# Reading a helix, loop and strand face of a DUF3303 domain: what each substitution does at a nanobody interface

A leucine is the landmark of this site: it sits in a helix of the target, a DUF3303 domain-containing protein from Actinomycetes, with a loop and a strand close by. The binder is a nanobody, numbered sequentially along the chain shown, not by an antibody scheme.

Target sequence: MKSLYMTTYRYREGLREDDLRDLTKRFLEVGTSEGVVSHYERLDGRGGYLITETDADSAKTYEVTLRYAPWMDFETVPITTLEDAFPVIQRVYG

Starting nanobody: DVQLQASGGGSVQAGGSLRLSCVASQNVSSLNPMGWYRQVPGSQRERVALIIGSYTEYAGSVEGRFTISRDNAKNSIYLQMNNLKPEDSAVYYCRASQGGSYWGQGTQVTVSS

That leucine is the target's L28. In the starting design, P33 (CDR1) and L50 (CDR2) rest against it, and the side chains of R95 and S97 (CDR3) hydrogen-bond to the backbone of L28 and E29. Further along CDR3, G99 pairs backbone to backbone with the target's V30 and T32, G100 does the same with V30, Q98 leans on E34, and the S101 side chain holds the backbone of E29.

Every structure here is a model, and every verdict is a prediction of interface quality that no experiment has tested.

## S97->A/G99->R

Both substitutions are in CDR3. S97 hydrogen-bonds through its side chain to the backbone of L28 and E29; G99 has only its backbone pairing with V30 and T32. Against the starting design, this variant is a better predicted binder, so A97 and R99 are carried forward. A97 makes only light contact with the target. R99 keeps the backbone pairing and adds salt bridges to E34 and E63, while lying along K60 and V64. Opposite charges meeting probably outweigh the nearby positive charge of K60, though the pair is not separated here.

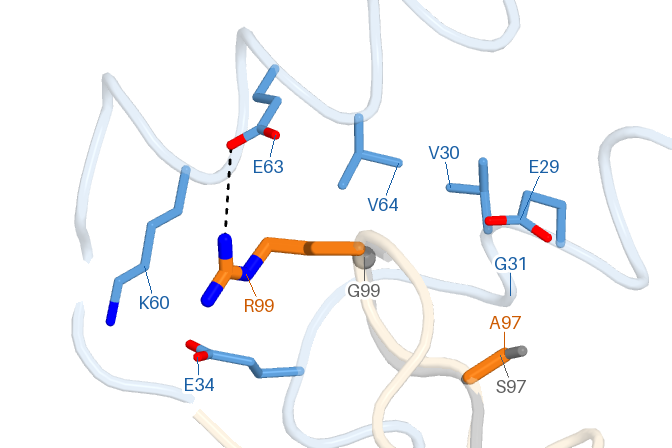
S97->A/G99->R near the target's E29, E34, K60, E63 and V64, with old side chains in gray, new ones in orange and target residues in blue. Here and below, any dashes link polar atoms that lie close in one sampled model; some don't hold up in repeat predictions, and the text doesn't count them.

## R99->I/S101->K

R99 now bridges E34 and E63, and the S101 side chain hydrogen-bonds to the backbone of E29. Swapping both is predicted to diminish binding by a large margin, and the running best stands. I99 touches E63 and V64 but loses the backbone pairing as well as the charge; K101 rests against E29 without the old hydrogen bond. The likely reason is that an uncharged side chain cannot answer two acids.

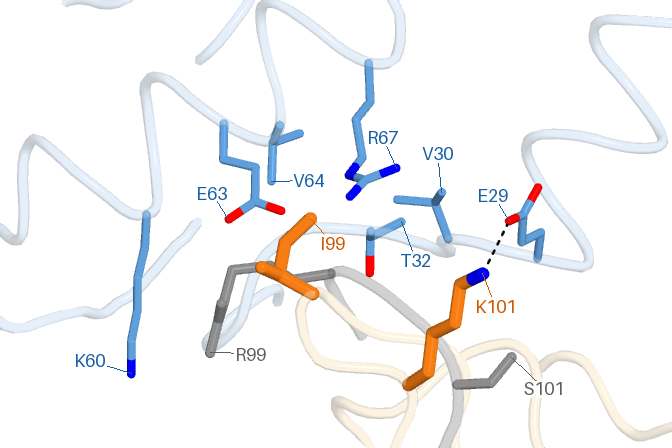
R99->I/S101->K near the target's E29, V30, T32, E63 and V64.

## N32->F/S101->D

N32, in CDR1, makes light contact with F27, G31 and T32, while S101 still holds the backbone of E29. Compared with the running best, this variant is predicted to bind worse, and neither substitution is kept. F32 shifts to slight contact with T32, S33 and E34, and D101 only grazes E29. Losing the S101 hydrogen bond beside an acidic residue is a plausible cause, but F32 may contribute too.

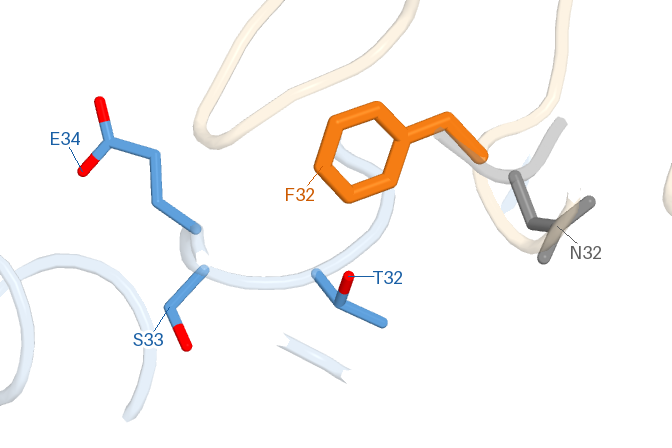
N32->F near the target's T32, S33 and E34.

## G53->D/R95->H

G53, in CDR2, has no steady contact with the target; the R95 side chain hydrogen-bonds to the backbone of L28 and E29. The variant is predicted to bind better than the running best, so D53 and H95 are carried forward. D53 still has no steady contact, and H95 touches L28 only lightly. Elsewhere, the S30 side chain reaches the backbone of V36, A97 settles against V30, and S101 adds a backbone pairing with E29. The contacts at the two changed positions don't explain the gain; it may come from these small shifts.

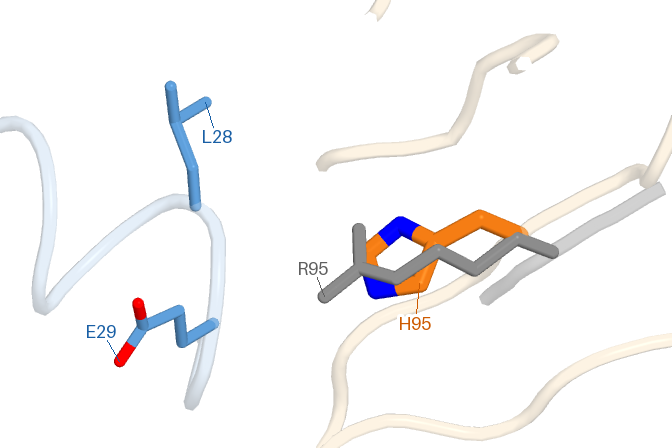
R95->H near the target's L28 and E29.

## A97->N/R99->G

A97 sits against V30, and R99 has its backbone pairing, its two salt bridges and contact with K60 and V64. With both replaced, the variant is a far poorer predicted binder than the running best, which is unchanged. N97 does gain side-chain hydrogen bonds to the backbone of L28 and V30, yet G99 keeps nothing but backbone pairing. The probable cost is the lost charge at 99, which new polar contacts next door don't appear to repay.

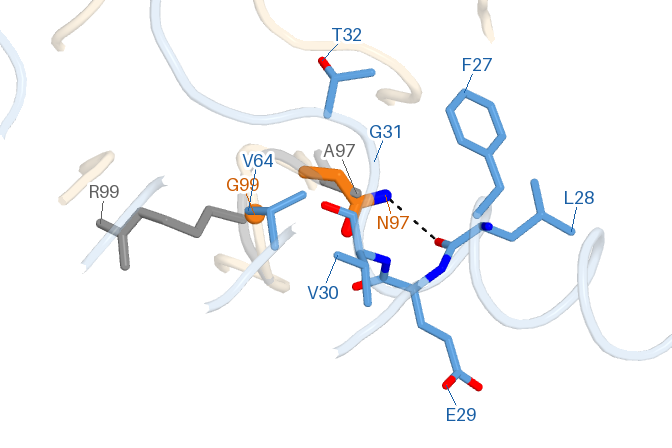
A97->N/R99->G near the target's L28, E29, V30, G31 and T32.

## Q98->Y/R99->K

Q98 pairs with the backbone of V30 and lies against S33 and E34; R99 bridges E34 and E63. One substitution brings in an aromatic ring, the other keeps the positive charge. Binding is predicted to be far worse than in the running best, and both are dropped. Y98 keeps the V30 pairing and the E34 contact, while K99 keeps its salt bridge to E34 but not the one to E63. Lysine's single charged amine may serve two acids less well than arginine's broader group, though Y98 could share the blame.

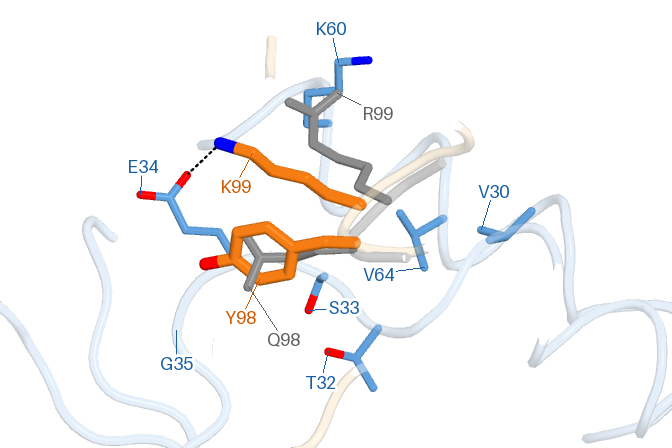
Q98->Y/R99->K near the target's V30, S33, E34, K60 and V64.

## P33->T/L50->V

Both positions make hydrophobic contacts: P33 touches F27 and L28, and L50 touches L28. The variant is a poorer predicted binder, leaving the running best in place. T33 has only slight contact with F27 and L28, and V50 has none that lasts. L31 picks up V36 and V37, but S101 loses its backbone pairing with E29. Less hydrophobic cover over the target's leucine is the likely reason, with no way to divide it between the two positions.

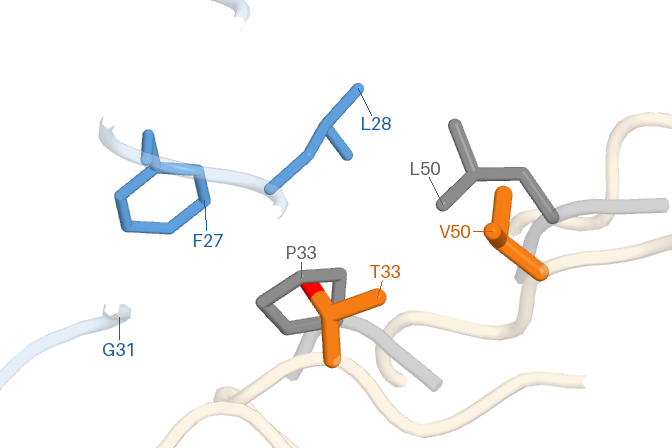
P33->T/L50->V near the target's F27, L28 and G31.

## R99->P/G100->K

R99 pairs with the backbone of V30 and T32 and bridges the two acids; G100 pairs with the backbone of V30. Changing both is predicted to diminish binding greatly relative to the running best, so neither goes forward. P99 touches only E63, K100 has slight contact with E29 and V30, and the backbone pairing at both positions is gone. Proline has no backbone N–H to offer and no charge, which may account for much of the loss.

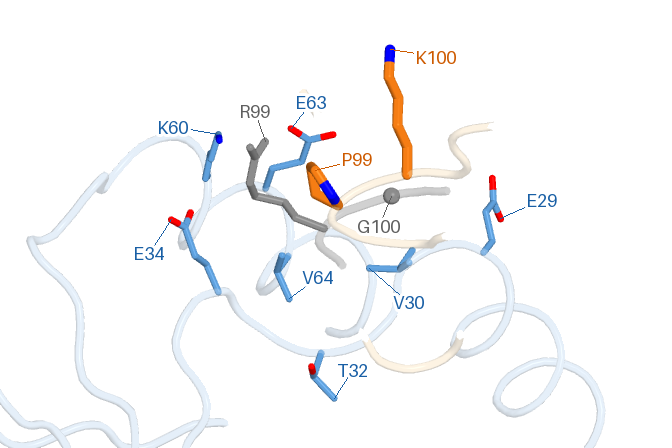
R99->P/G100->K near the target's V30, T32, E34, K60 and E63.

## L50->A/R99->M

L50 covers L28, and R99 is in its usual place between E34 and E63. The substitutions shorten one hydrophobic side chain and replace the charged one with a long neutral one. This variant is predicted to bind far worse than the running best, which remains as it was. A50 has only a light touch on L28. M99 keeps the backbone pairing and lies along S33, E34, K60 and V64, but has no salt bridge. Length without charge seems a weak substitute at 99, though A50 may also cost something.

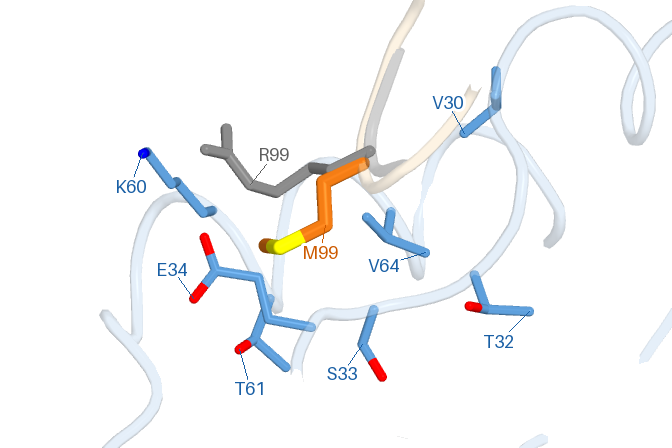
R99->M near the target's V30, S33, E34, K60 and V64.

## H95->F/G100->L

H95 touches L28 lightly, and G100 pairs with the backbone of V30. Against the running best, the result is a poorer predicted binder, and both substitutions are set aside. F95 now rests against L28, and L100 makes slight contact with E29, V30, E63 and R67. Meanwhile the backbone pairings of G100 and Q98 with V30 disappear, as does R99's salt bridge to E34. That lost charge pair is the likeliest cost, and the added ring on L28 doesn't seem to cover it.

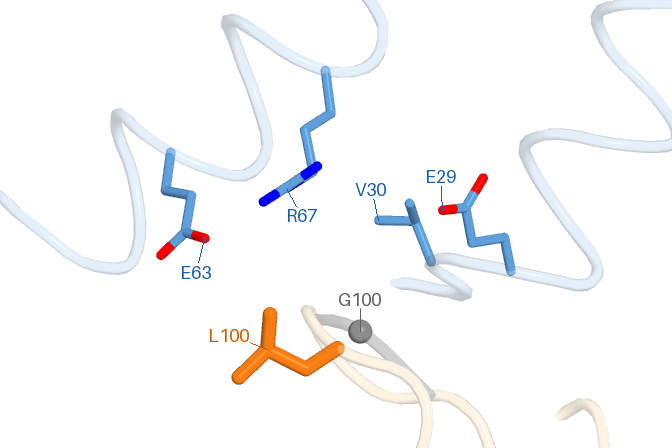
G100->L near the target's E29, V30, E63 and R67.

## Q98->T/R99->E

Q98 pairs with V30 and lies against S33 and E34; R99 bridges E34 and E63. Here the charge at 99 is reversed. The variant is predicted to bind far worse, and the running best keeps Q98 and R99. T98 holds the V30 pairing and adds a side-chain hydrogen bond to the backbone of T32. E99 keeps its own backbone pairing and its side chain reaches the backbone of E34, but it puts a negative charge beside E34's. Repulsion is the natural suspect.

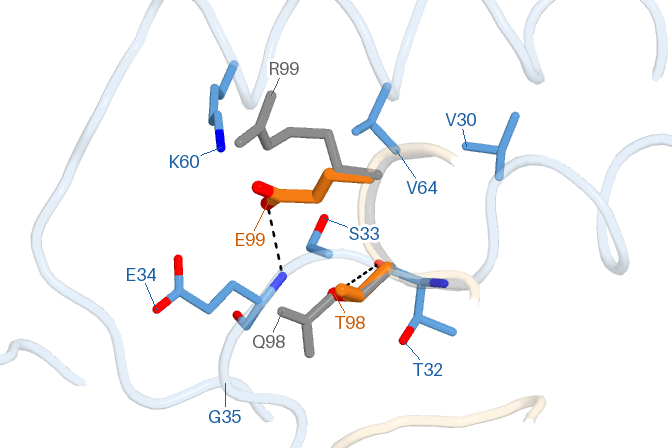
Q98->T/R99->E near the target's V30, T32, S33, E34 and V64.

## L31->V/G100->L

L31, in CDR1, has no steady contact with the target, and G100 pairs with the backbone of V30. G100->L returns here with a different partner. This variant is a better predicted binder than the running best, so V31 and L100 are carried forward. V31 lies against V36, S38 and H39; the S29 side chain hydrogen-bonds to the backbone of V36, and that of N32 to the backbone of T32. L100 has only light contacts, and the V30 pairings of G100 and Q98 are gone. The fuller CDR1 contact is the likelier source of the gain, but the pair isn't separated.

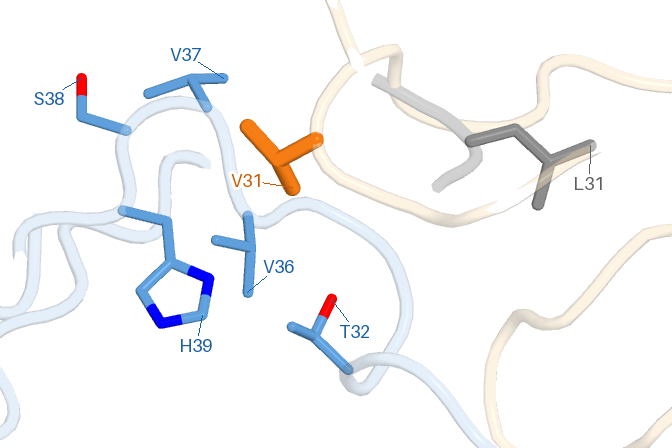
L31->V near the target's V36, V37, S38 and H39, with the old binder laid onto the new pose.

## P33->I/S101->N

P33 touches F27 and L28. S101 holds E29 twice, by backbone pairing and by a side-chain hydrogen bond to the target's backbone. Replacing both makes a far poorer predicted binder, and the running best is untouched. I33 keeps L28 but not F27, and N101 lies against E29 with neither hydrogen bond. Losing that double hold on E29 is a reasonable explanation, with some doubt left for I33.

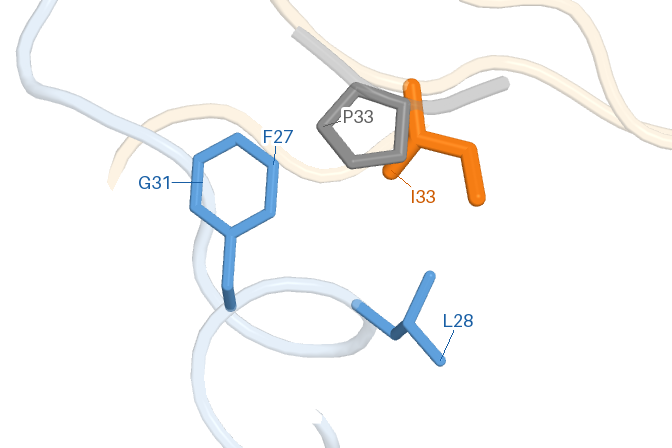
P33->I near the target's F27, L28 and G31.

## S29->G/R99->E

The S29 side chain hydrogen-bonds to the backbone of V36, and R99 bridges E34 and E63. Together, the substitutions are predicted to diminish binding relative to the running best, so S29 and R99 stay. G29, with no side chain, has no steady contact. E99 keeps its backbone pairing and reaches the backbone of E34, again with like charges close together. That repulsion probably matters, and the lost S29 hydrogen bond may add to it.

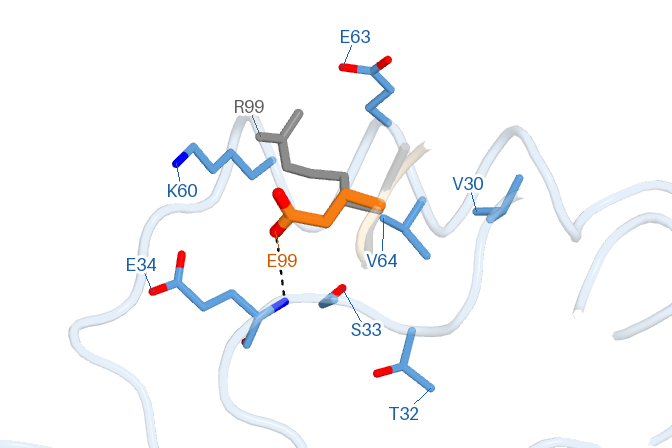
R99->E near the target's V30, S33, E34, K60 and E63.

## V31->I/L50->T

V31 lies against V36, S38 and H39, while L50 covers L28. This variant is predicted to bind about as well as the running best, and with no gain to keep, neither substitution is adopted. I31 has no steady contact, T50 touches L28 only lightly, and the hydrogen bonds of S29 and N32 to the target's backbone are lost. The binder's R47 does come to rest on L28, which may offset part of this. The contacts alone would suggest a worse result.

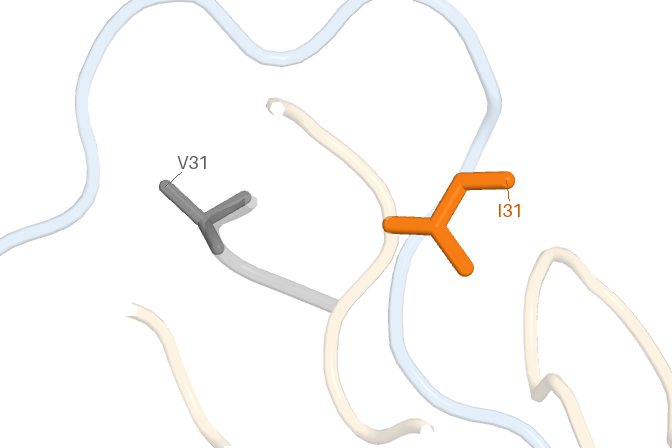
V31->I with the old binder laid onto the new pose, where no target residue is close enough to be drawn.

## V31->L/Q98->R

V31 has the same strand contacts as before, and Q98 lies against E34. The variant is predicted to bind worse than the running best, which keeps both residues. L31 loses its contacts, and the S29 and N32 hydrogen bonds to the target's backbone go with them. R98 gains backbone pairing with V30 and a salt bridge to E34. The CDR1 losses resemble those of V31->I/L50->T, so they may not be the whole story; a second arginine beside R99 could add repulsion between like charges.

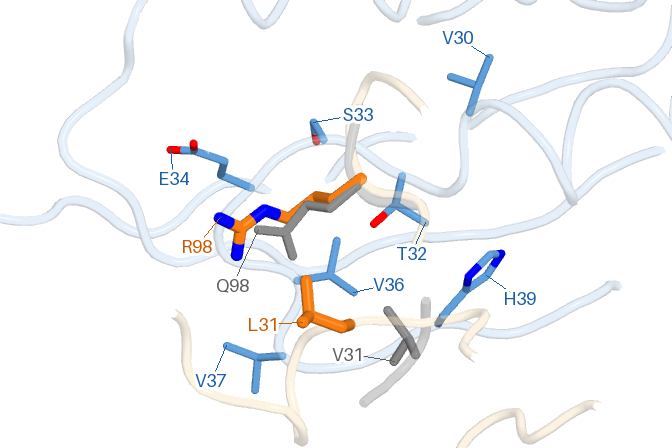
V31->L/Q98->R near the target's V30, E34, V36, V37 and H39.

## R99->L/L100->F

R99 has its salt bridges to E34 and E63, and L100 has light contacts around E29, V30, E63 and R67. The outcome is a poorer predicted binder, and the running best holds. L99 keeps the backbone pairing, touches K60 and gains a hydrogen bond from its own backbone to R67; F100 lies against E63. S101 loses its backbone pairing with E29. A neutral side chain at 99 again leaves both acids without a partner, which is the likely cost.

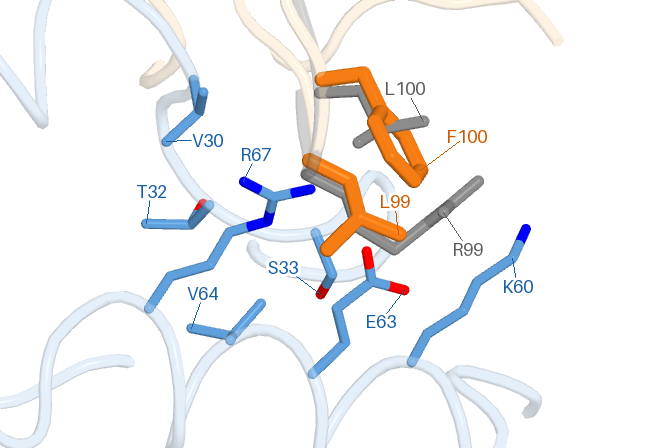
R99->L/L100->F near the target's V30, K60, E63, V64 and R67.

## N32->Y/A97->I

N32 lies against G31 and T32 and hydrogen-bonds to T32, including its backbone; A97 sits against E29 and V30. Both substitutions add bulk. Binding is predicted to be far worse than in the running best, and neither is kept. The model doesn't settle on a trustworthy placement for this variant, so its new contacts can't be read. Two larger side chains may simply not fit where small ones did.

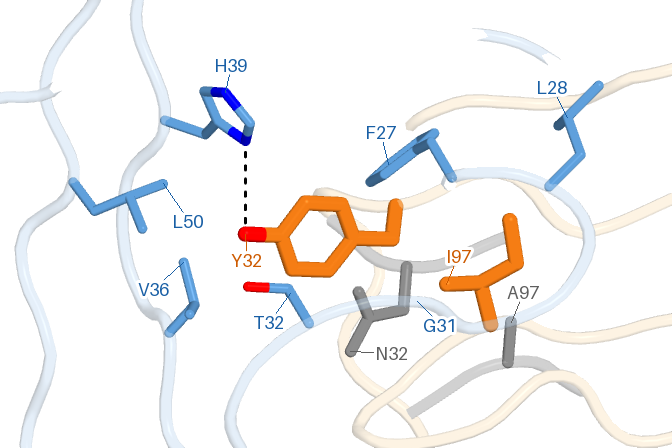
N32->Y/A97->I near the target's F27, L28, G31, T32 and H39.

## Q98->R/L100->G

Q98 lies against E34, and L100 makes its light contacts with E29, V30, E63 and R67. The variant is predicted to bind worse, so Q98 and L100 remain in the running best. R98 and G100 both regain backbone pairing with V30, and R98 still lies against E34, while N32 loses its contact with G31. The extra hydrogen bonds make this hard to explain from contacts; crowding of positive charge at 98 and 99 is one possibility.

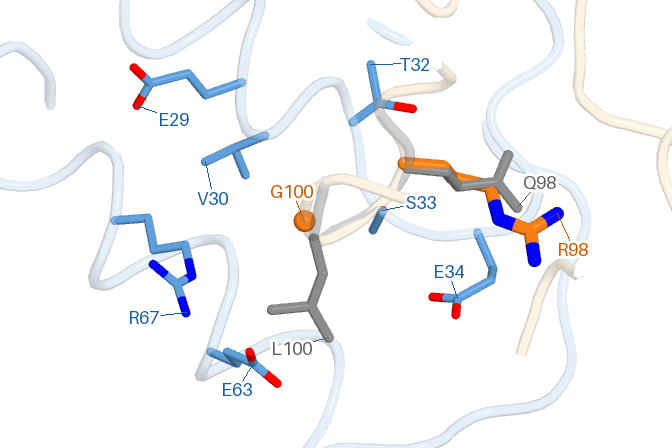
Q98->R/L100->G near the target's E29, V30, E34, E63 and R67.

## The overall best design

The overall best is the running best after L31->V/G100->L. It carries L31->V, G53->D, R95->H, S97->A, G99->R and G100->L, and is a far better predicted binder than the starting design.

Final nanobody: DVQLQASGGGSVQAGGSLRLSCVASQNVSSVNPMGWYRQVPGSQRERVALIIDSYTEYAGSVEGRFTISRDNAKNSIYLQMNNLKPEDSAVYYCHAAQRLSYWGQGTQVTVSS

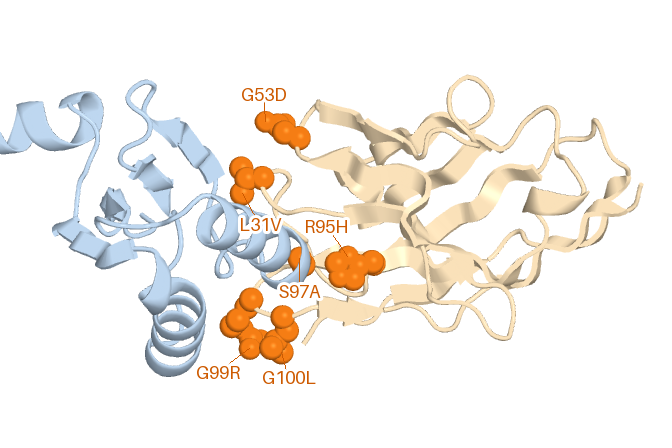
The whole final complex, with the target in pale blue, the binder in pale orange and the side chains that differ from the start as orange spheres.

## What this target wants from a binder

The predictions favor an arginine at position 99, facing the target's E34 and E63. Neutral, negative and even lysine replacements all come out worse, though each arrived with a second substitution. Next door, Q98 is best left alone: Y, T and R each appear in poorer variants, again never by themselves.

Position 101 favors serine, small and polar, holding E29; K, D and N all lose its side-chain hydrogen bond and fare worse in their pairs. Position 97 seems to suit small alanine, since N and I both appear in far poorer variants.

Around L28, the predictions favor keeping P33 and the hydrophobic L50. The case for L50 is softer, because L50->T with V31->I costs nothing clear. In CDR1, N32 looks better than a bulky aromatic, and V31 does well beside V36, with isoleucine perhaps as good. Position 100 stays open: leucine appears in both a better and a poorer variant. H95 and D53 arrived together, so their separate worth is unknown.

What to avoid, on these predictions, is negative charge beside E34, loss of the positive charge at 99, and bulk at 32 and 97. An added hydrogen bond is no guarantee either: several poorer variants gained one while giving up something that seems to matter more.